# A nanobody against a DUF5615 domain-containing protein

The surface that this nanobody covered on its target, a DUF5615 domain-containing protein, ran from an arginine-rich helix across a hydrophobic patch to a group of neighbouring loops.

Target sequence: MKLFLDAHISARRIASALRKHGHDVRSADEERALDGWTDERLLELATAEGRIMVTFNARDFARIVRTWADTGRSHSGCLIFVGIRHDEFALIIRRLHDTLALRPDPESWLDAVLLVGRSAP

Starting nanobody sequence: QVQLQESGGGLVQPGGSLRLSCAASGDLSRIDAVGWYRQAPGHQRELVAVKVSDDLALYTESVKGRFTISRDNARKMVYLQMNSLKPEDTAVYYCNAQKQRPGGSRYDFDDYWGQGTQVTVSS

A model of the two together, with the target as the first chain:
């Protein structure tokens, strides 16, 4: 899958692991040129490259995607973590892997907004 | 620190409605988000809905358009209105609150859980 990870997602811990699983990952954490970009500009960039946006920032991205839907703008998918702390690396990797495996068709992600929460055993 | 108590579960027929309530008490400072999770027999606990601000709520795809999360800050209550219930909605429903740690970001929080309330959708 083609992914765009926002800056709060560790490139060293998360992006590297996703690439080992064969995902095409672009990470804002690896790109100083993206420092100071708004969340909306990041979503525009991800969409231009056909990448699913992956973020912890539910408040800002949910507001952006609602506005885009209201104004007829499309995105390539947005995956929002809820109830998972940013330093829970193994859980983040597992939840991403499981979610992407269940929805492997990139076209099914068009304008999709998926919430990924903690699964308790 | 934070205590949550759910109520309002029960047995309902397919197509029916229920309203779940969650009473919050204790130190409610820095509660950043409130939500509902559910756990069906043989399944892991899953997110149902989260309210991240007064005007912004997010739902899992299977409940979108049928369920509504709301919050009454004055009464310290969180609600889940469940309409058009289906047998696959049968689960124990848990209230959740995310409390931001002192000096941390909203990504640096502790979870608090209620004990759960059973919802059964069966004829």
């Amino acid at each position: 899958m083609k992914l765009f990870l926002d800056a709060h997602i560790s490139a060293r811990r998360i992006a590297s692991a996703l690439r080992k699983h064969g995902h095409d990952v672009r990470s804002a954490d690896e790109e100083r040129a993206l420092d100071g970009w708004t969340d909306e500009r990041l979503l525009e960039l991800a969409t231009a490259e056909g990448r699913i946006m992956v973020t912890f920032n539910a408040r800002d991205f949910a507001r952006i995607v609602r506005t885009w839907a209201d104004t007829g703008r499309s995105h390539s998918g947005c995956l929002i973590f809820v109830g998972i702390r940013h330093d829970e690396f193994a859980l983040i990797i597992r939840r991403l892997h499981d979610t992407l495996a269940l929805r492997p068709d990139p076209e099914s992600w068009l304008d999709a907004v998926l919430l990924v929460g903690r699964s308790a055993p | 620190q934070v205590q949550l108590q759910e109520s309002g579960g029960g047995l309902v027929q397919p197509g029916g409605s229920l309203r779940l309530s969650c009473a919050a008490s204790g130190d409610l400072s820095r509660i950043d988000a409130v939500g509902w999770y559910r756990q069906a027999p043989g399944h892991q606990r899953e997110l149902v809905a989260v309210k991240v601000s007064d005007d912004l709520a997010l739902y899992t795809e299977s409940v979108k358009g049928r369920f509504t999360i709301s919050r009454d800050n004055a009464r310290k209550m969180v609600y889940l209105q469940m309409n058009s219930l289906k047998p696959e909605d049968t689960a124990v429903y848990y209230c959740n609150a995310q409390k931001q740690r002192p000096g941390g970001s909203r990504y640096d929080f502790d979870d608090y859980w209620g004990q759960g309330t059973q919802v059964t959708v069966s004829s």

Residues are numbered sequentially along each chain, without an antibody numbering scheme. All structures and changes in binding were computed predictions, not measurements. Each variant was made by editing the template, meaning the best nanobody so far, and was compared with it.

## CDR3 and the loop around target Arg85

The first edit, Arg101Glu, reversed the charge of a CDR3 arginine that lay close to the like charge of target Arg85. Predicted affinity was far lower. The variant could not be placed reliably on the target. Opposite charges might have been thought to attract here, and the contacts did not explain the loss.

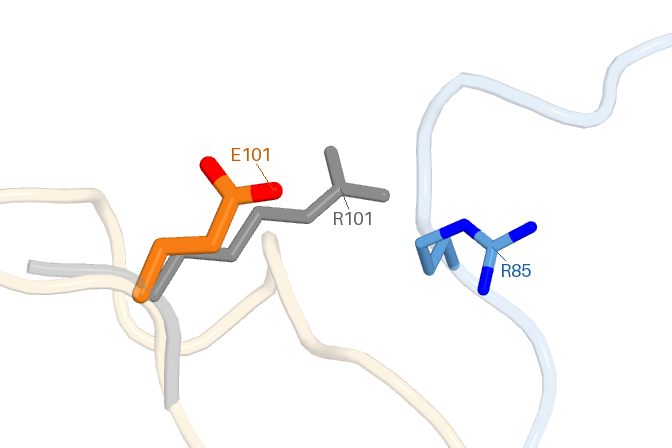
Arg101Glu near target Arg85, with the variant laid onto the template's pose and the old side chain gray, the new one orange and the target blue. Throughout, dashed lines are the polar contacts of just the one model drawn; a bond that most other predictions lack is treated as absent in the text.

Phe109Tyr added a hydroxyl to a CDR3 ring that rested against target Gly83, Ile84 and Arg85. The edit was expected to hurt badly, and no dependable binding mode emerged. The site may have had neither room nor a hydrogen-bond partner for the hydroxyl.

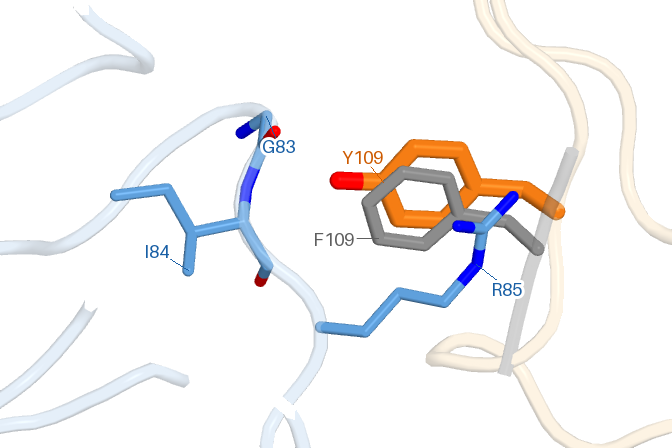
Phe109Tyr beside target Gly83, Ile84 and Arg85.

## The helix and the edges of the hydrophobic patch

In CDR2, Tyr59Glu replaced a ring that only grazed target Leu115. Predicted affinity was about the same, and the template was kept. The glutamate touched Leu115 just as lightly, suggesting a peripheral position, although binder Asp55 lost a backbone hydrogen bond with target Arg66.

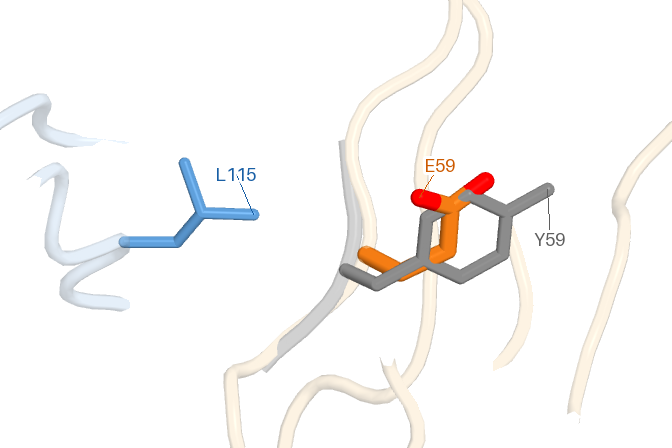
Tyr59Glu beside target Leu115.

The next variant combined Ala33Gln in CDR1 with Ser53Asp in CDR2. The alanine had no lasting contact, while the serine brushed target Arg59 and Arg63. Together the edits were expected to enhance affinity, and this variant became the template. Asp53 formed a salt bridge with target Arg63, and Gln33 just reached target Ala58. Binder Asp55 gained a salt bridge with target Arg66, binder Leu56 shifted from target Arg59 toward Arg66, and binder Glu61 met target Leu114. Better charge pairing with the helix was a plausible cause, but neither edit was tested alone.

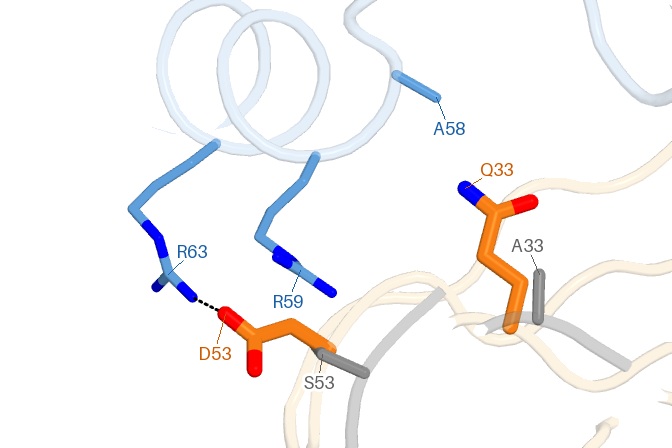
Ser53Asp and Ala33Gln with target Ala58, Arg59 and Arg63.

Gln98Arg put a positive charge on a CDR3 residue that lightly touched target Gly83. Predicted affinity was much lower. The arginine found no steady partner. Binder Asp32 and Val52 lost polar bonds to target Arg59, and binder Glu61 left target Leu114, though binder Tyr107 gained a hydrogen bond to target His8. These scattered changes suggested an indirect disturbance of the fit.

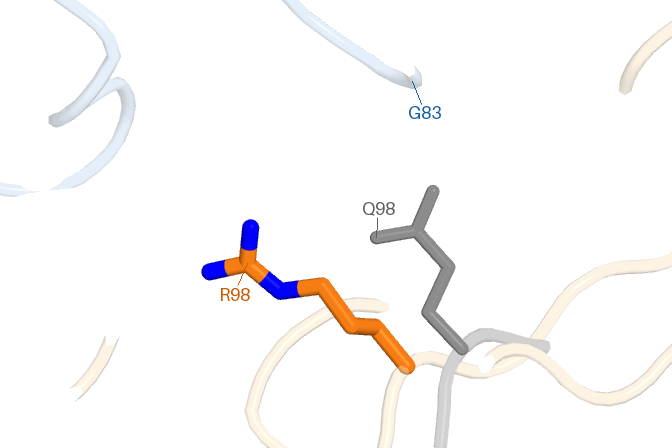
Gln98Arg beside target Gly83.

Asp55Gly and Phe109Ile came together. In CDR2, Asp55 had formed salt bridges with target Arg63 and Arg66, while Phe109 had lain against target Gly83 and Arg85. The pair was expected to reduce affinity sharply, and the complex could not be modelled with confidence. Losing the charge, the flat ring or both could have been responsible.

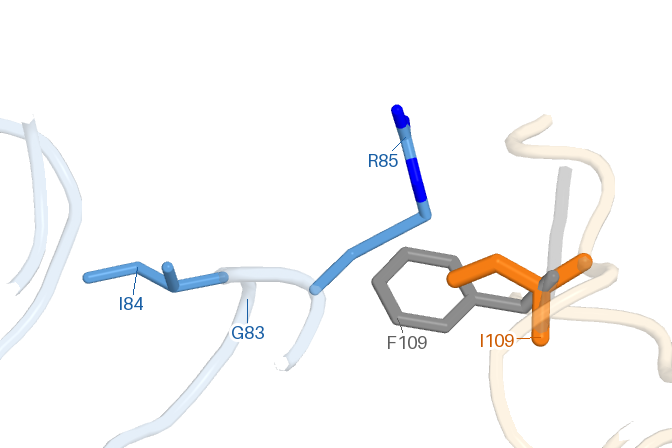
Phe109Ile with target Gly83, Ile84 and Arg85, the variant laid onto the template's pose.

Val50Arg replaced a small CDR2 side chain that sat against target Val82. This edit was expected to hurt severely. The arginine still touched Val82, but binder Glu61 parted from target Leu114 and binder Arg106 lost its hydrogen bond to target Asn57. A long, charged side chain probably suited this hydrophobic spot poorly.

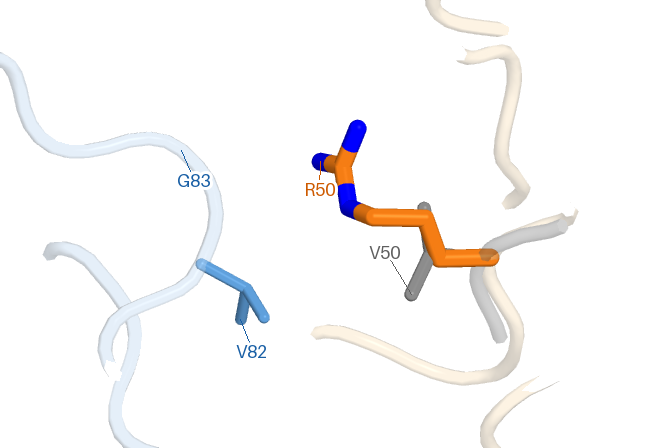
Val50Arg beside target Val82 and Gly83.

## CDR2 along target Ala62, Arg63 and Arg66

Asp55Ile and Phe109Leu put aliphatic side chains in place of the acid paired with target Arg63 and Arg66 and the ring lying on target Gly83 and Arg85. Predicted affinity was far lower, with no trustworthy arrangement of the two proteins. Isoleucine cannot form salt bridges and leucine lacks a flat face, but their effects could not be separated.

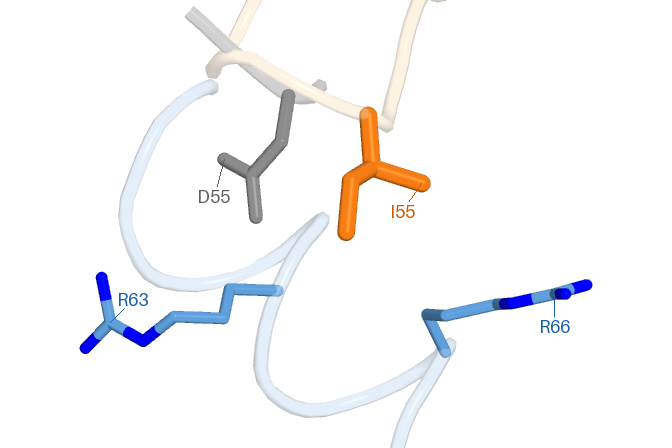
Asp55Ile beside target Arg63 and Arg66.

Leu56Phe enlarged a CDR2 residue nestled against target Ala62, Arg63 and Arg66. It was expected to reduce affinity greatly. The nanobody's placement became uncertain, perhaps because a rigid ring was too bulky to lie along the helix as leucine had.

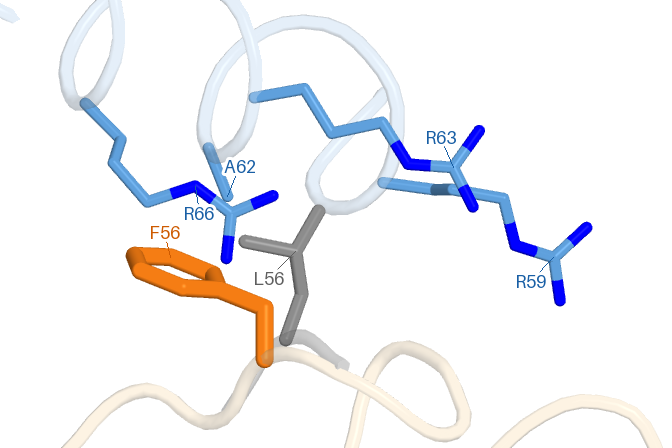
Leu56Phe among target Arg59, Ala62, Arg63 and Arg66.

Asp55Tyr, made alone, replaced the aspartate that bridged target Arg63 and Arg66 and shared a backbone hydrogen bond with the latter. Predicted affinity was much lower. The tyrosine made no lasting contact, and binder Glu61 lost target Leu114, while binder Tyr107 gained a hydrogen bond to target Asn57. This variant gave the clearest sign that the acid at position 55 helped anchor CDR2 to the helix.

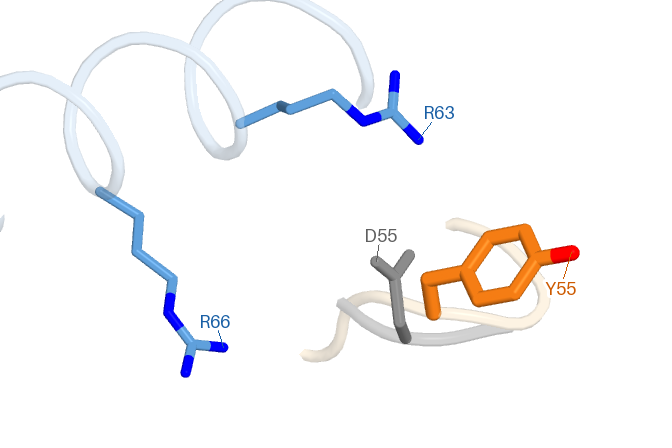
Asp55Tyr beside target Arg63 and Arg66.

Asp32Phe changed a CDR1 acid paired with target Arg59, and in the same variant Leu58Gly removed a CDR2 side chain that touched target Ala62 and Leu115. The combination was expected to hurt greatly, and it yielded no reliable complex. Glycine may have left a hydrophobic gap between helix and strand, although the phenylalanine could also have contributed.

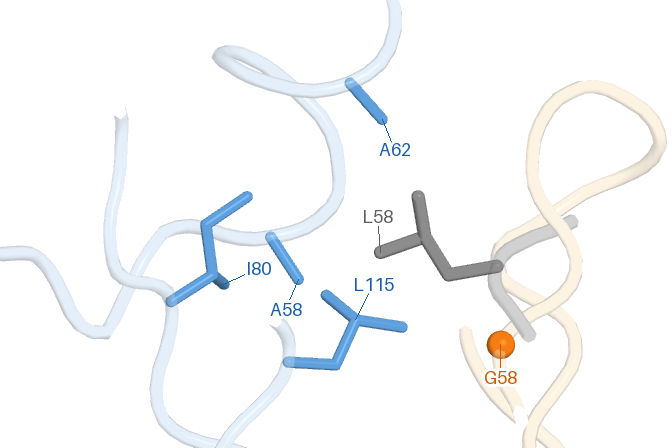
Leu58Gly with target Ala58, Ala62, Ile80 and Leu115.

Asp55Ser and Leu58Phe altered both the partner of target Arg63 and Arg66 and the leucine spanning target Ala62 and Leu115. Predicted affinity was far lower. The nanobody settled in a different pose, with Ser55 making no steady contact and Phe58 lying against target Val82, Leu115 and Gly117. The missing charge, the larger side chain or both may have displaced it.

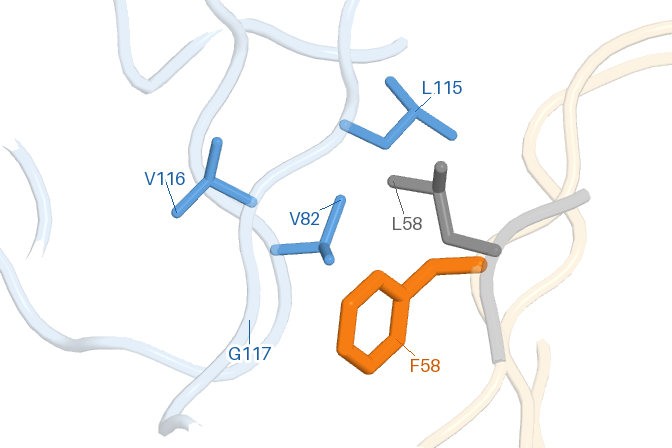
Leu58Phe with target Val82, Leu115, Val116 and Gly117, the old binder laid onto the new pose.

## The aromatic site at target His8 and the flank of CDR2

Pro102Arg and Tyr107Phe both lay in CDR3, where the proline had no regular target contact and the tyrosine sat against target His8, Phe56 and His86. Predicted affinity was essentially unchanged, and neither edit was kept. Arg102 also went without a partner, while Phe107 retained the ring's neighbours and added target Asn57. The ring therefore seemed to matter more than its hydroxyl.

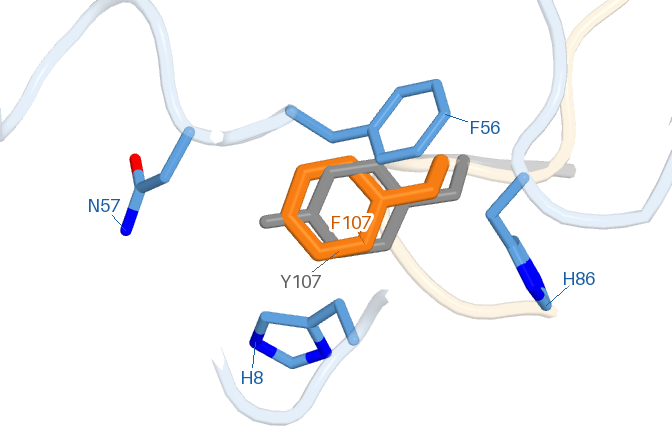
Tyr107Phe among target His8, Phe56, Asn57 and His86.

Tyr107Phe, at that same aromatic site, was then paired with Leu56Tyr, which replaced the leucine against target Ala62, Arg63 and Arg66. Predicted affinity was lower. Phe107 sat as it had in the previous variant, but Tyr56 lacked the contact with target Ala62. Binder Asp55 lost its salt bridges and backbone hydrogen bond to the helix, while binder Val52 gained target Ala58. The likelier cause was the ring at position 56, in keeping with Leu56Phe.

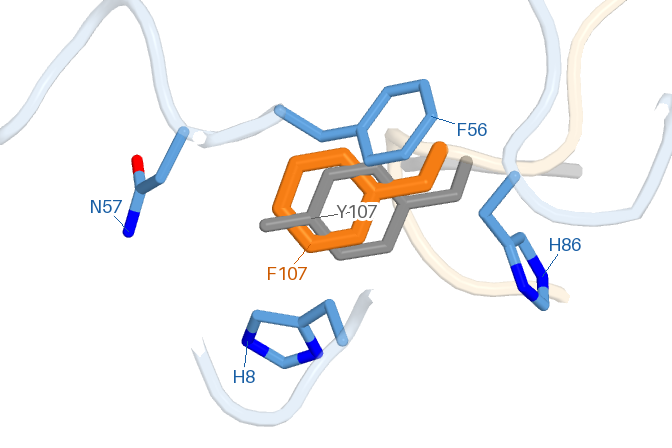
Tyr107Phe in this variant, with target His8, Phe56, Asn57 and His86.

Tyr59Leu returned to the CDR2 residue that skimmed target Leu115. It was expected to make little difference and was not carried forward. Leucine made the same glancing contact as tyrosine and glutamate, so this side chain apparently contributed little.

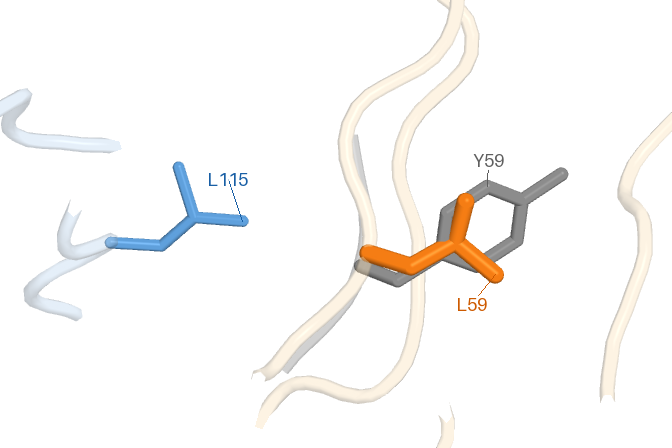
Tyr59Leu beside target Leu115.

## Around target Arg59, Gly83 and Arg66

Asp32Asn neutralized the CDR1 acid that formed a salt bridge with target Arg59. The edit was expected to help, and it joined the template. Asn32 had no steady contact, while binder Arg106 now leaned against target Arg59. The contacts did not clearly explain the gain, but the salt bridge was apparently dispensable.

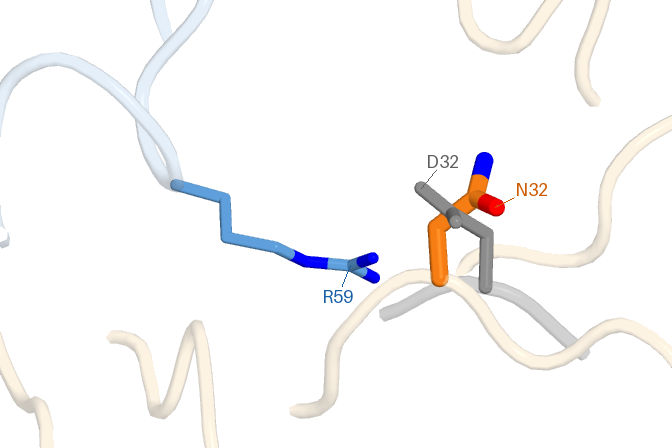
Asp32Asn beside target Arg59.

Asp111Asn made the same exchange in CDR3, at a residue with no lasting target contact. Predicted affinity was higher, and this variant became the template. Asn111 formed a hydrogen bond with the backbone of target Gly83. In the binder's framework, Tyr37 met target Gly117 and Arg118, and the hydrogen bond from Arg45 to target Ser119 became one between backbones. Binder Glu46 lost contact with target Pro121, as did binder Arg106 its packing against target Arg59. An amide can donate a hydrogen bond where a carboxylate cannot, which may have helped seat this side of the nanobody.

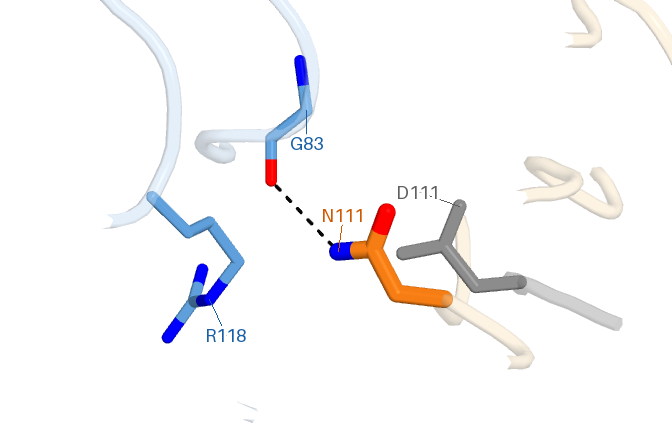
Asp111Asn with target Gly83 and Arg118.

Leu56Ser shrank the CDR2 residue lying against target Ala62, Arg63 and Arg66. Predicted affinity held roughly level, and the template kept its leucine. The serine formed a hydrogen bond with target Arg66, and binder Leu58 gained contact with target Ala58. These may have offset the lost packing, at a position that seemed to tolerate a small side chain better than a ring.

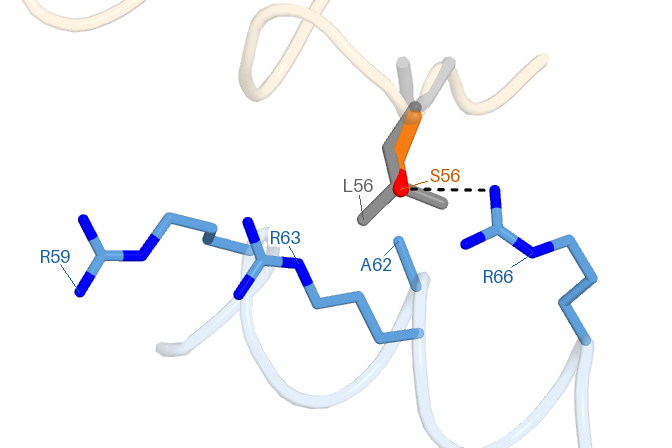
Leu56Ser among target Arg59, Ala62, Arg63 and Arg66.

## The interface as a whole

The best design carried Asp32Asn, Ala33Gln, Ser53Asp and Asp111Asn. Its predicted affinity was far higher than that of the starting nanobody, and its interface was modelled with confidence.

Final nanobody sequence: QVQLQESGGGLVQPGGSLRLSCAASGDLSRINQVGWYRQAPGHQRELVAVKVDDDLALYTESVKGRFTISRDNARKMVYLQMNSLKPEDTAVYYCNAQKQRPGGSRYDFDNYWGQGTQVTVSS

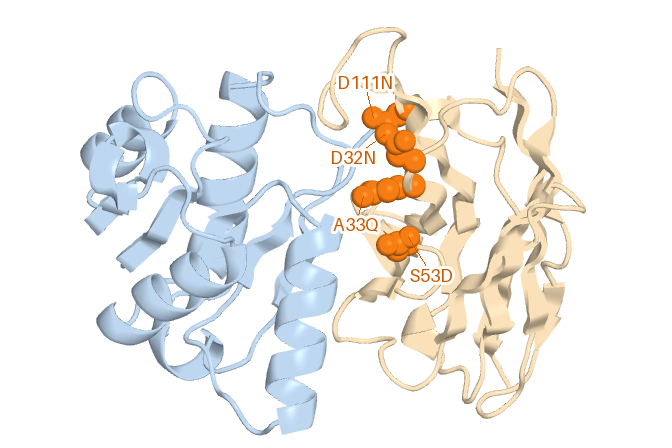
The whole final complex, with the target pale blue, the binder pale orange and the side chains that differ from the start as orange spheres.

Along the helix, the predictions favored acids at binder positions 53 and 55, facing target Arg63 and Arg66, with leucine or serine at 56. Over the hydrophobic patch around target Val82 and Leu115, they favored keeping binder Val50 and Leu58, alongside the unedited Leu47. In CDR3, the preferred designs had tyrosine or phenylalanine at 107, phenylalanine at 109 and an amide at 111 that could reach the target backbone. A neutral amide was also preferred to an acid at binder position 32, while position 59 accepted quite different side chains.

The predictions argued against removing the acid at 55, placing a ring at 56, adding a hydroxyl at 109 or introducing arginine at 50 or 98. They also argued against pairing every target arginine with an acid: beside target Arg85, binder Arg101 was strongly favored over glutamate.